Designing a minibinder against a bacterial acylphosphatase

A phenylalanine in a loop marks the binding site on this target, an acylphosphatase from a Gammaproteobacteria bacterium.

Target sequence: MICKKCLVSGRVQGVFYRHTAARRAQELGVSGYAHNLADGRVEVLACGEDAAVSAFVKWLWIGSSGCRVTAVEVTDAAVDALQASAGFHTK

Starting minibinder, 75 residues: SNLLDEARDFADDIKIFAKRYEKETGITPKDPAKAAIEAIELLIKDKKLPEEIKRFLKENKKEIKKILREIFKRQ

Predicted structure:
Amino acid sequence: MICKKCLVSGRVQGVFYRHTAARRAQELGVSGYAHNLADGRVEVLACGEDAAVSAFVKWLWIGSSGCRVTAVEVTDAAVDALQASAGFHTK
Amino acid sequence: SNLLDEARDFADDIKIFAKRYEKETGITPKDPAKAAIEAIELLIKDKKLPEEIKRFLKENKKEIKKILREIFKRQ
């Protein structure tokens, strides 16, 4: 069980990036969230098995069909068991 | 999160889409709420948009319209 916090830059709001990310996370068994930030970035928390989280973080560079990802900044995050069991949510 | 919260996130992205279109084209709609609501129908027909997203728009169109009207009323 690992958690990664990702800051996604580019044309990533107004293109349903968060919703596409949630669907991909569900397919991979990854929990966490995707939030629109006021500065135009999307903040993503991804928690799960190492292989699943790694695959999901690679997918963040792909995104939705209307997006253009220019950066994904990844840092380690503390593992929270309640967050890990809560599924994947947008906001 | 519940269906209402998800509908709000869809409405927020539709608002952002509409504002970007306005900025890029220089065209300010006479009724921005109506223009954003009309964008729902264009998005449903967009071949590039994933089917799951189009399904959510179709199934929750009434609630998304309501939220969009509320958002633009406060501007």
């Amino acid at each position: 069980m690992i958690c990664k916090k990702c800051l996604v830059s580019g044309r990533v709001q107004g293109v349903f990036y968060r919703h596409t990310a949630a669907r991909r996370a569900q397919e991979l068994g990854v929990s966490g969230y995707a939030h629109n930030l006021a500065d135009g970035r999307v903040e993503v928390l991804a928690c799960g098995e190492d292989a699943a989280v790694s695959a999901f973080v690679k997918w963040l560079w792909i995104g939705s069909s209307g997006c253009r990802v220019t950066a994904v900044e990844v840092t380690d995050a503390a593992v929270d068991a309640l967050q890990a069991s809560a599924g994947f949510h947008t906001k | 999160s519940n269906l209402l919260d998800e509908a709000r996130d869809f409405a927020d992205d539709i608002k952002i889409f509409a504002k970007r279109y306005e900025k890029e084209t220089g065209i300010t709609p006479k009724d921005p709420a109506k223009a954003a609501i009309e964008a729902i129908e264009l998005l449903i027909k967009d071949k590039k948009l994933p089917e799951e997203i189009k399904r959510f728009l179709k199934e929750n169109k009434k609630e998304i319209k309501k939220i969009l009207r509320e958002i633009f009323k406060r501007q």

That phenylalanine, target F16, initially touches binder F10, D13, I14, L43, L49 and I53. The binder's first helix runs along the loop and past target R18. All structures here are computed, and each change in binding reflects a model's assessment of the interface rather than a measurement. Each design is made from the best so far, called the parent sequence.

1. Applied to this binder, I14->V is predicted to benefit binding. This first-helix position rests against target F16 with either side chain. The smaller valine may fit the ring more comfortably, though the contacts show no difference. V14 enters the parent sequence.

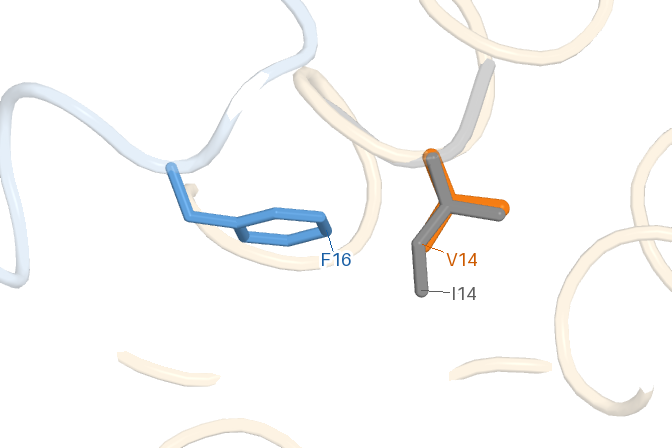
Binder I14->V beside target F16, with the old side chain gray, the new one orange and target residues blue. Each close-up shows one of several predicted models, with close polar atoms joined by dashes; the text counts only contacts that most of the models share.

2. Predicted binding by the D9->K + I16->R design trails far behind that of the parent sequence. Binder D9 forms a salt bridge with target R18, and binder I16 lies against target Q13 and G14. The variant cannot be placed reliably. Added positive charge plausibly suits this arginine-rich site poorly, but neither replacement can be blamed alone.

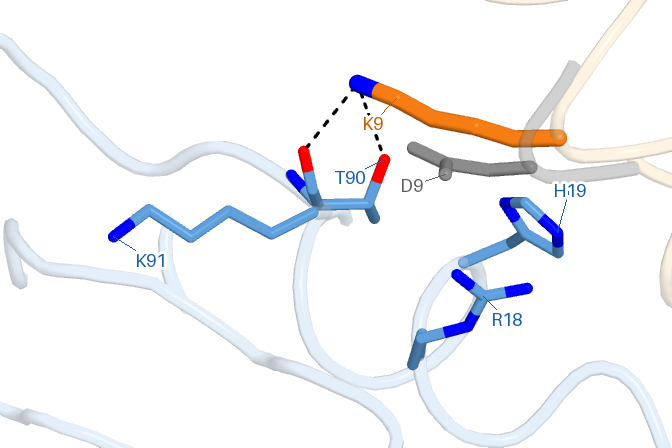
Binder D9->K with target R18, H19, T90 and K91.

3. In modelled binding, F10->I + D13->L is a large step backward from the parent sequence. Binder F10 contacts target F16 and H19. Binder D13 pairs with target R18 and hydrogen-bonds to target N36 and the backbone of G14 and F16. No dependable pose emerges, but leucine cannot make those polar bonds, a likely contributor.

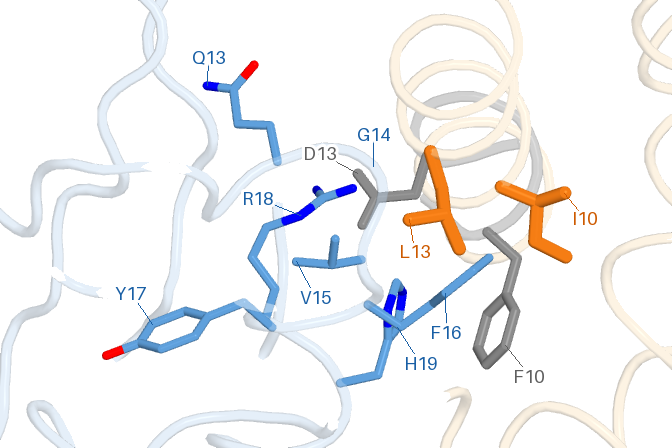
Binder F10->I + D13->L laid onto the earlier pose, with target Q13 through H19.

4. Relative to the parent sequence, D9->P + D13->N makes the predicted interaction much weaker. The bound arrangement becomes uncertain. Both replacements remove a charge that pairs with target R18, and proline may also distort the first helix.

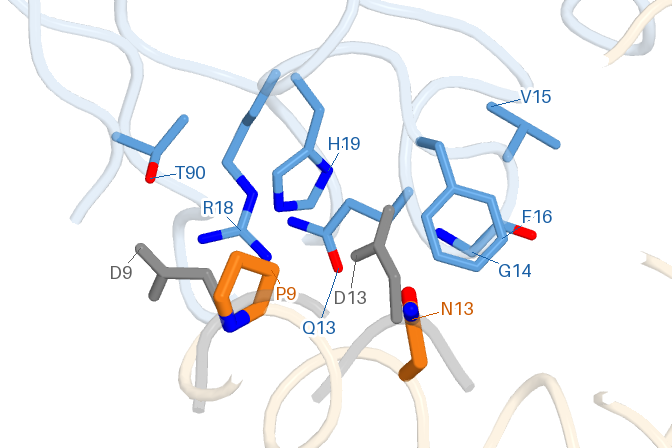
Binder D9->P + D13->N laid onto the earlier pose, near target G14, F16, R18 and T90.

5. After F10->Y + R20->I, the binder is expected to lose affinity relative to the parent sequence. Tyrosine keeps the contacts with target F16 and H19. Binder R20 lies against target R11 and hydrogen-bonds to the target Q13 backbone, whereas isoleucine only grazes them. That loss may explain the result, although the tyrosine could contribute.

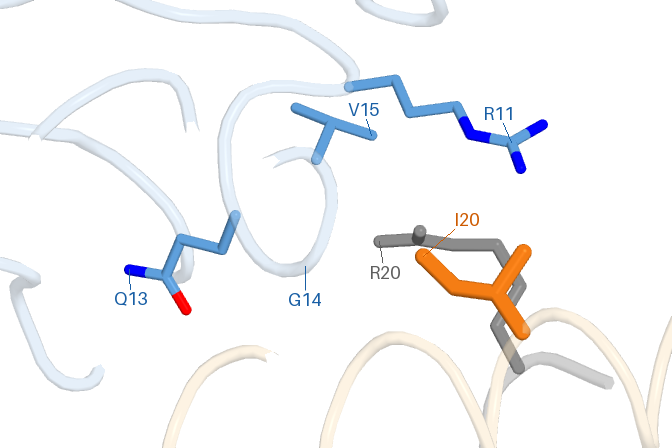
Binder R20->I with target R11, Q13, G14 and V15.

6. Applied together, D9->S + D12->E are predicted to benefit binding. The salt bridge to target R18 passes from binder position 9 to position 12, where the longer glutamate also hydrogen-bonds to target N36. Serine bonds to target H19 and T90, while binder D13 gains contact with target H19 and a bond to the target V15 backbone. The replacements may complement each other, and both join V14 in the parent sequence.

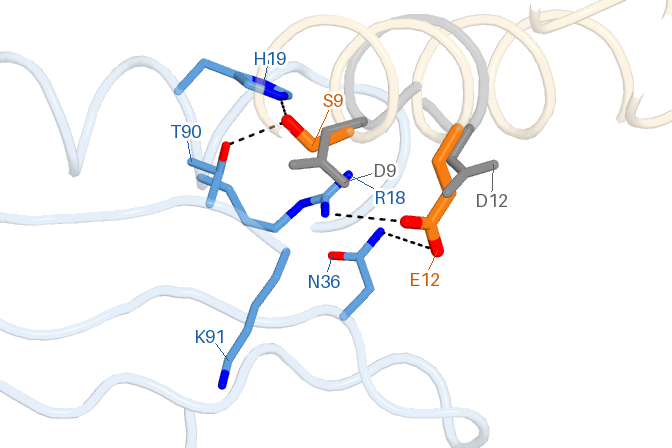
Binder D9->S + D12->E with target R18, H19, N36, T90 and K91.

7. Computed binding by the F17->H design trails that of the parent sequence. Either ring on the first helix only brushes target G14, so the contacts do not explain the loss.

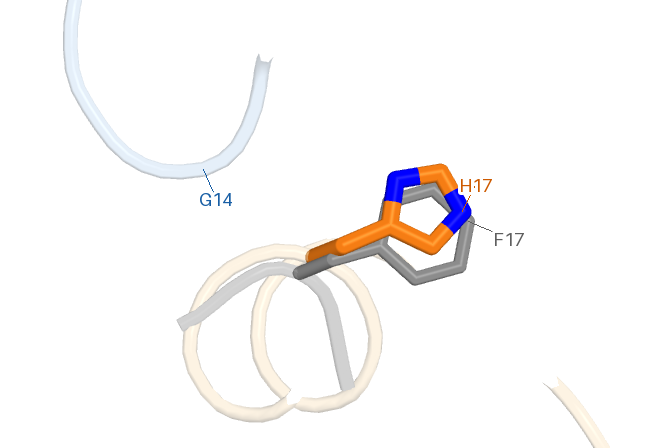
Binder F17->H beside target G14.

8. In predicted binding, F10->L is a large step backward from the parent sequence. Leucine still touches target F16 and H19, but the backbone hydrogen bond from this position to H19 disappears. Binder D13 also loses its hold on target V15 and H19, while binder E6 gains contact with that histidine. This suggests that the helix sits differently.

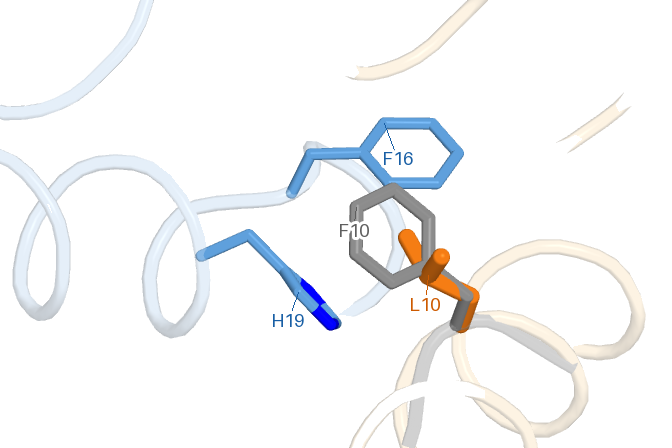
Binder F10->L with target F16 and H19.

9. Relative to the parent sequence, E6->Q + F17->H makes the modelled interaction much weaker. Neutral glutamine gives up the first helix's salt bridge to target R23, and binder S9 and D13 lose hydrogen bonds to target H19 and V15, respectively. H17 again scarcely reaches the target. Since F17->H alone costs less, E6->Q appears to add harm in this combination.

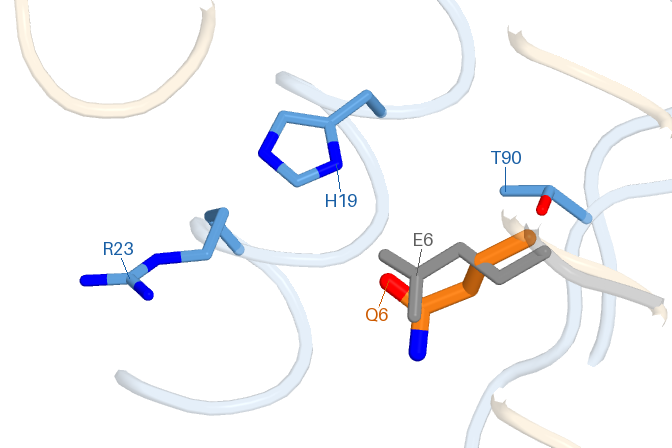
Binder E6->Q with target H19, R23 and T90.

10. After R20->K, the binder is expected to show a large loss in affinity against the parent sequence. Lysine preserves the charge and the bond to the target Q13 backbone, but loses contact with target R11. Flat guanidinium groups can stack despite their like charges, which may be what arginine offers here.

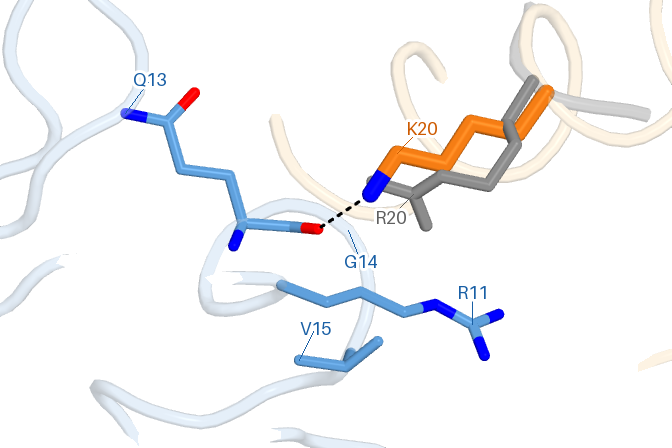
Binder R20->K with target R11, Q13, G14 and V15.

11. Applied to this binder, N2->L + S9->Y is predicted to be highly detrimental to binding. Binder position 2 goes from skimming target H89 to no stable contact. Tyrosine lies against target T90 and K91 but lacks serine's bonds to target H19, which instead bonds to binder E6 and E52. Binder E12 loses target N36, and binder D13 loses target V15. The bulky ring may displace the helix, though its share is not isolated here.

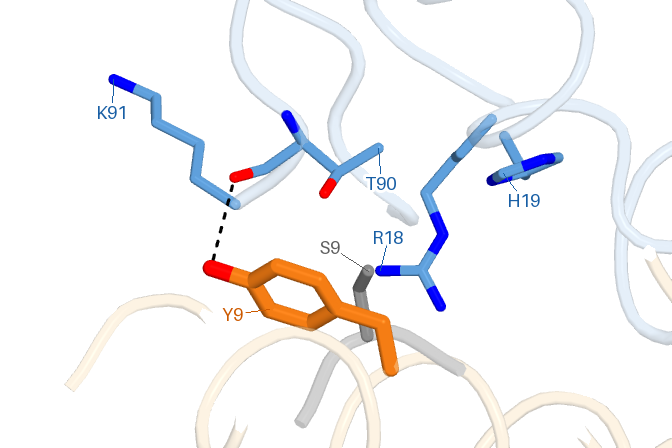
Binder S9->Y with target R18, H19, T90 and K91.

12. Predicted binding by the E6->Q + F10->V design resembles that of the parent sequence, which is retained. Valine still contacts target F16 and H19. The salt bridge to target R23 goes, as do some bonds from binder S9 and E12. New hydrogen bonds may compensate: binder Q6 and E52 reach target H19, and the binder D5 backbone reaches target T90. Thus neither E6 nor an aromatic ring at position 10 seems indispensable.

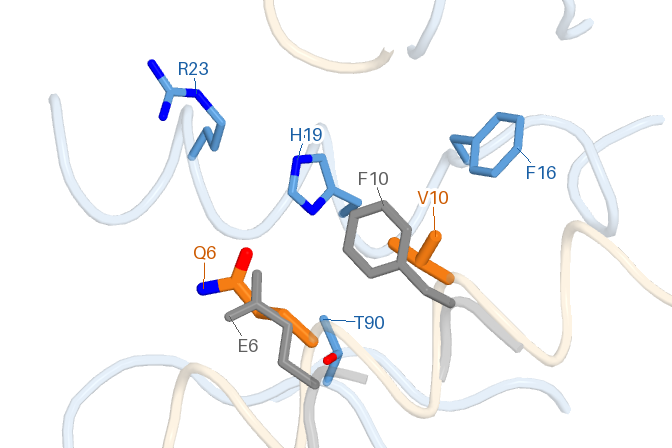
Binder E6->Q + F10->V with target F16, H19, R23 and T90.

13. In computed binding, F17->Y is neither a gain nor a loss, and the parent sequence stands. Tyrosine, like phenylalanine, hardly meets target G14. Its tolerance, unlike histidine's, may reflect a preference for a larger, more hydrophobic ring within the binder.

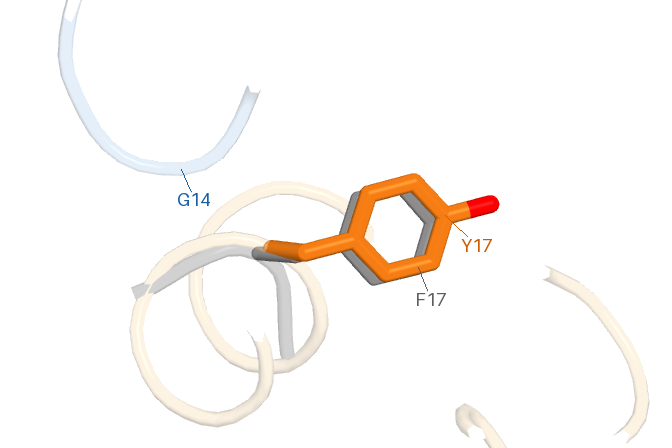
Binder F17->Y beside target G14.

14. Relative to the parent sequence, I53->M makes the predicted interaction much weaker. From the third helix, isoleucine presses against target F16 and H19, whereas methionine leaves F16 and only grazes target H19 and T20. Binder F56 gains contact with that histidine, but binder S9 and E12 lose hydrogen bonds. A compact, branched side chain probably supports this patch better than a flexible one.

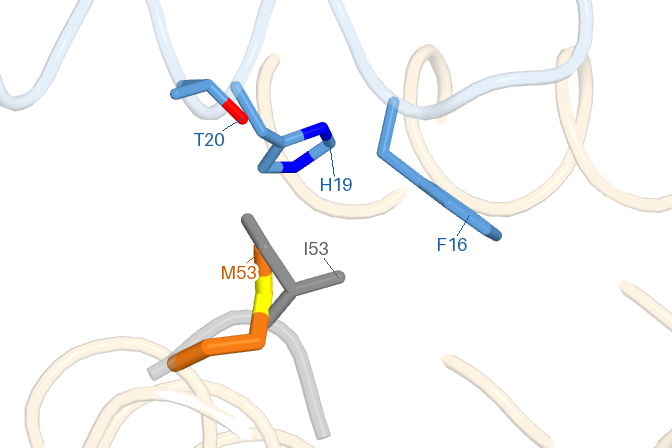
Binder I53->M with target F16, H19 and T20.

15. After S9->D + V14->I, the binder is expected to lose affinity relative to the parent sequence. Both restore starting residues. Aspartate regains its salt bridge to target R18 but lacks the bonds to target H19, and binder E12 loses its bond to target N36. Isoleucine still meets target F16. Design 1 already favors valine, so the aspartate's share is uncertain.

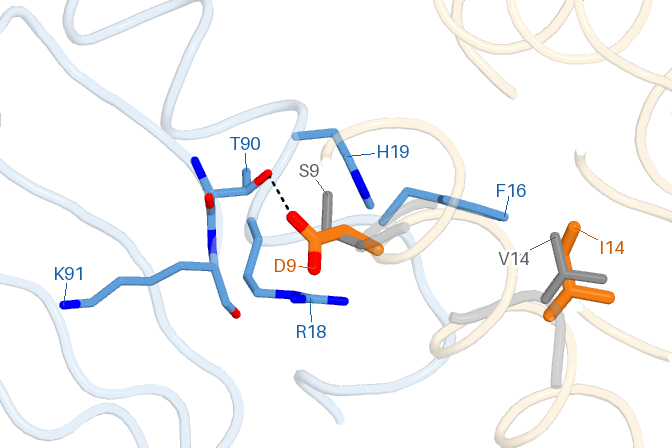
Binder S9->D + V14->I with target F16, R18, H19, T90 and K91.

16. Applied alone, S9->Y is predicted to be detrimental to binding. Tyrosine again abandons target H19 and lies against target T90 and K91, while binder D13 loses target V15 and H19. The loss is milder than in design 11, suggesting that N2->L adds a cost there despite its marginal position.

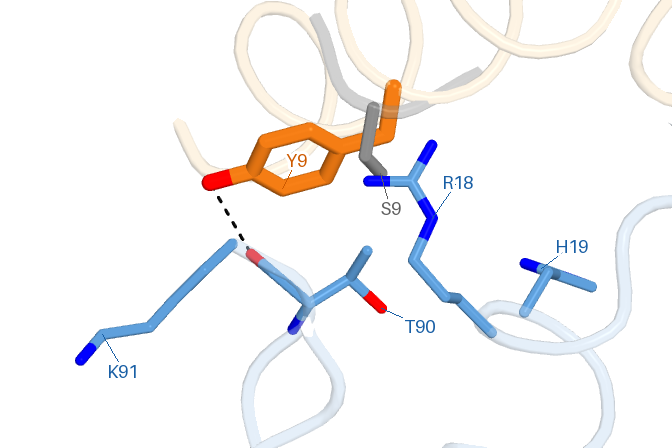
Binder S9->Y with target R18, H19, T90 and K91.

Design 6 has the best predicted binding overall and differs from the start by D9->S + D12->E + I14->V.

Final sequence: SNLLDEARSFAEDVKIFAKRYEKETGITPKDPAKAAIEAIELLIKDKKLPEEIKRFLKENKKEIKKILREIFKRQ

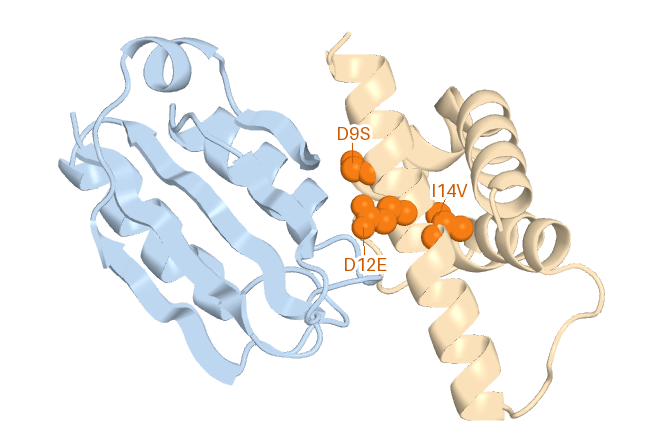
The final complex, with the target pale blue, the binder pale orange and the side chains changed by D9->S + D12->E + I14->V as orange spheres.

The predictions favor a closely fitted hydrophobic cluster around target F16, built from binder F10, V14, L43 and I53. Shape appears to matter: valine is preferred to isoleucine at 14, and isoleucine to methionine at 53. At 10, leucine fares poorly, while valine is tolerated alongside E6->Q.

Beside that cluster, they favor acidic binder E12 and D13 facing target R18 and N36, with D13 also holding the target loop's backbone. Small, polar binder S9 suits target H19 and T90, and binder R20 suits target R11 and Q13. Binder position 17 accepts phenylalanine or tyrosine. The predictions disfavor tyrosine at 9, histidine at 17 and lysine at 20, as well as the combinations that remove D13 or put positive charges at 9 and 16.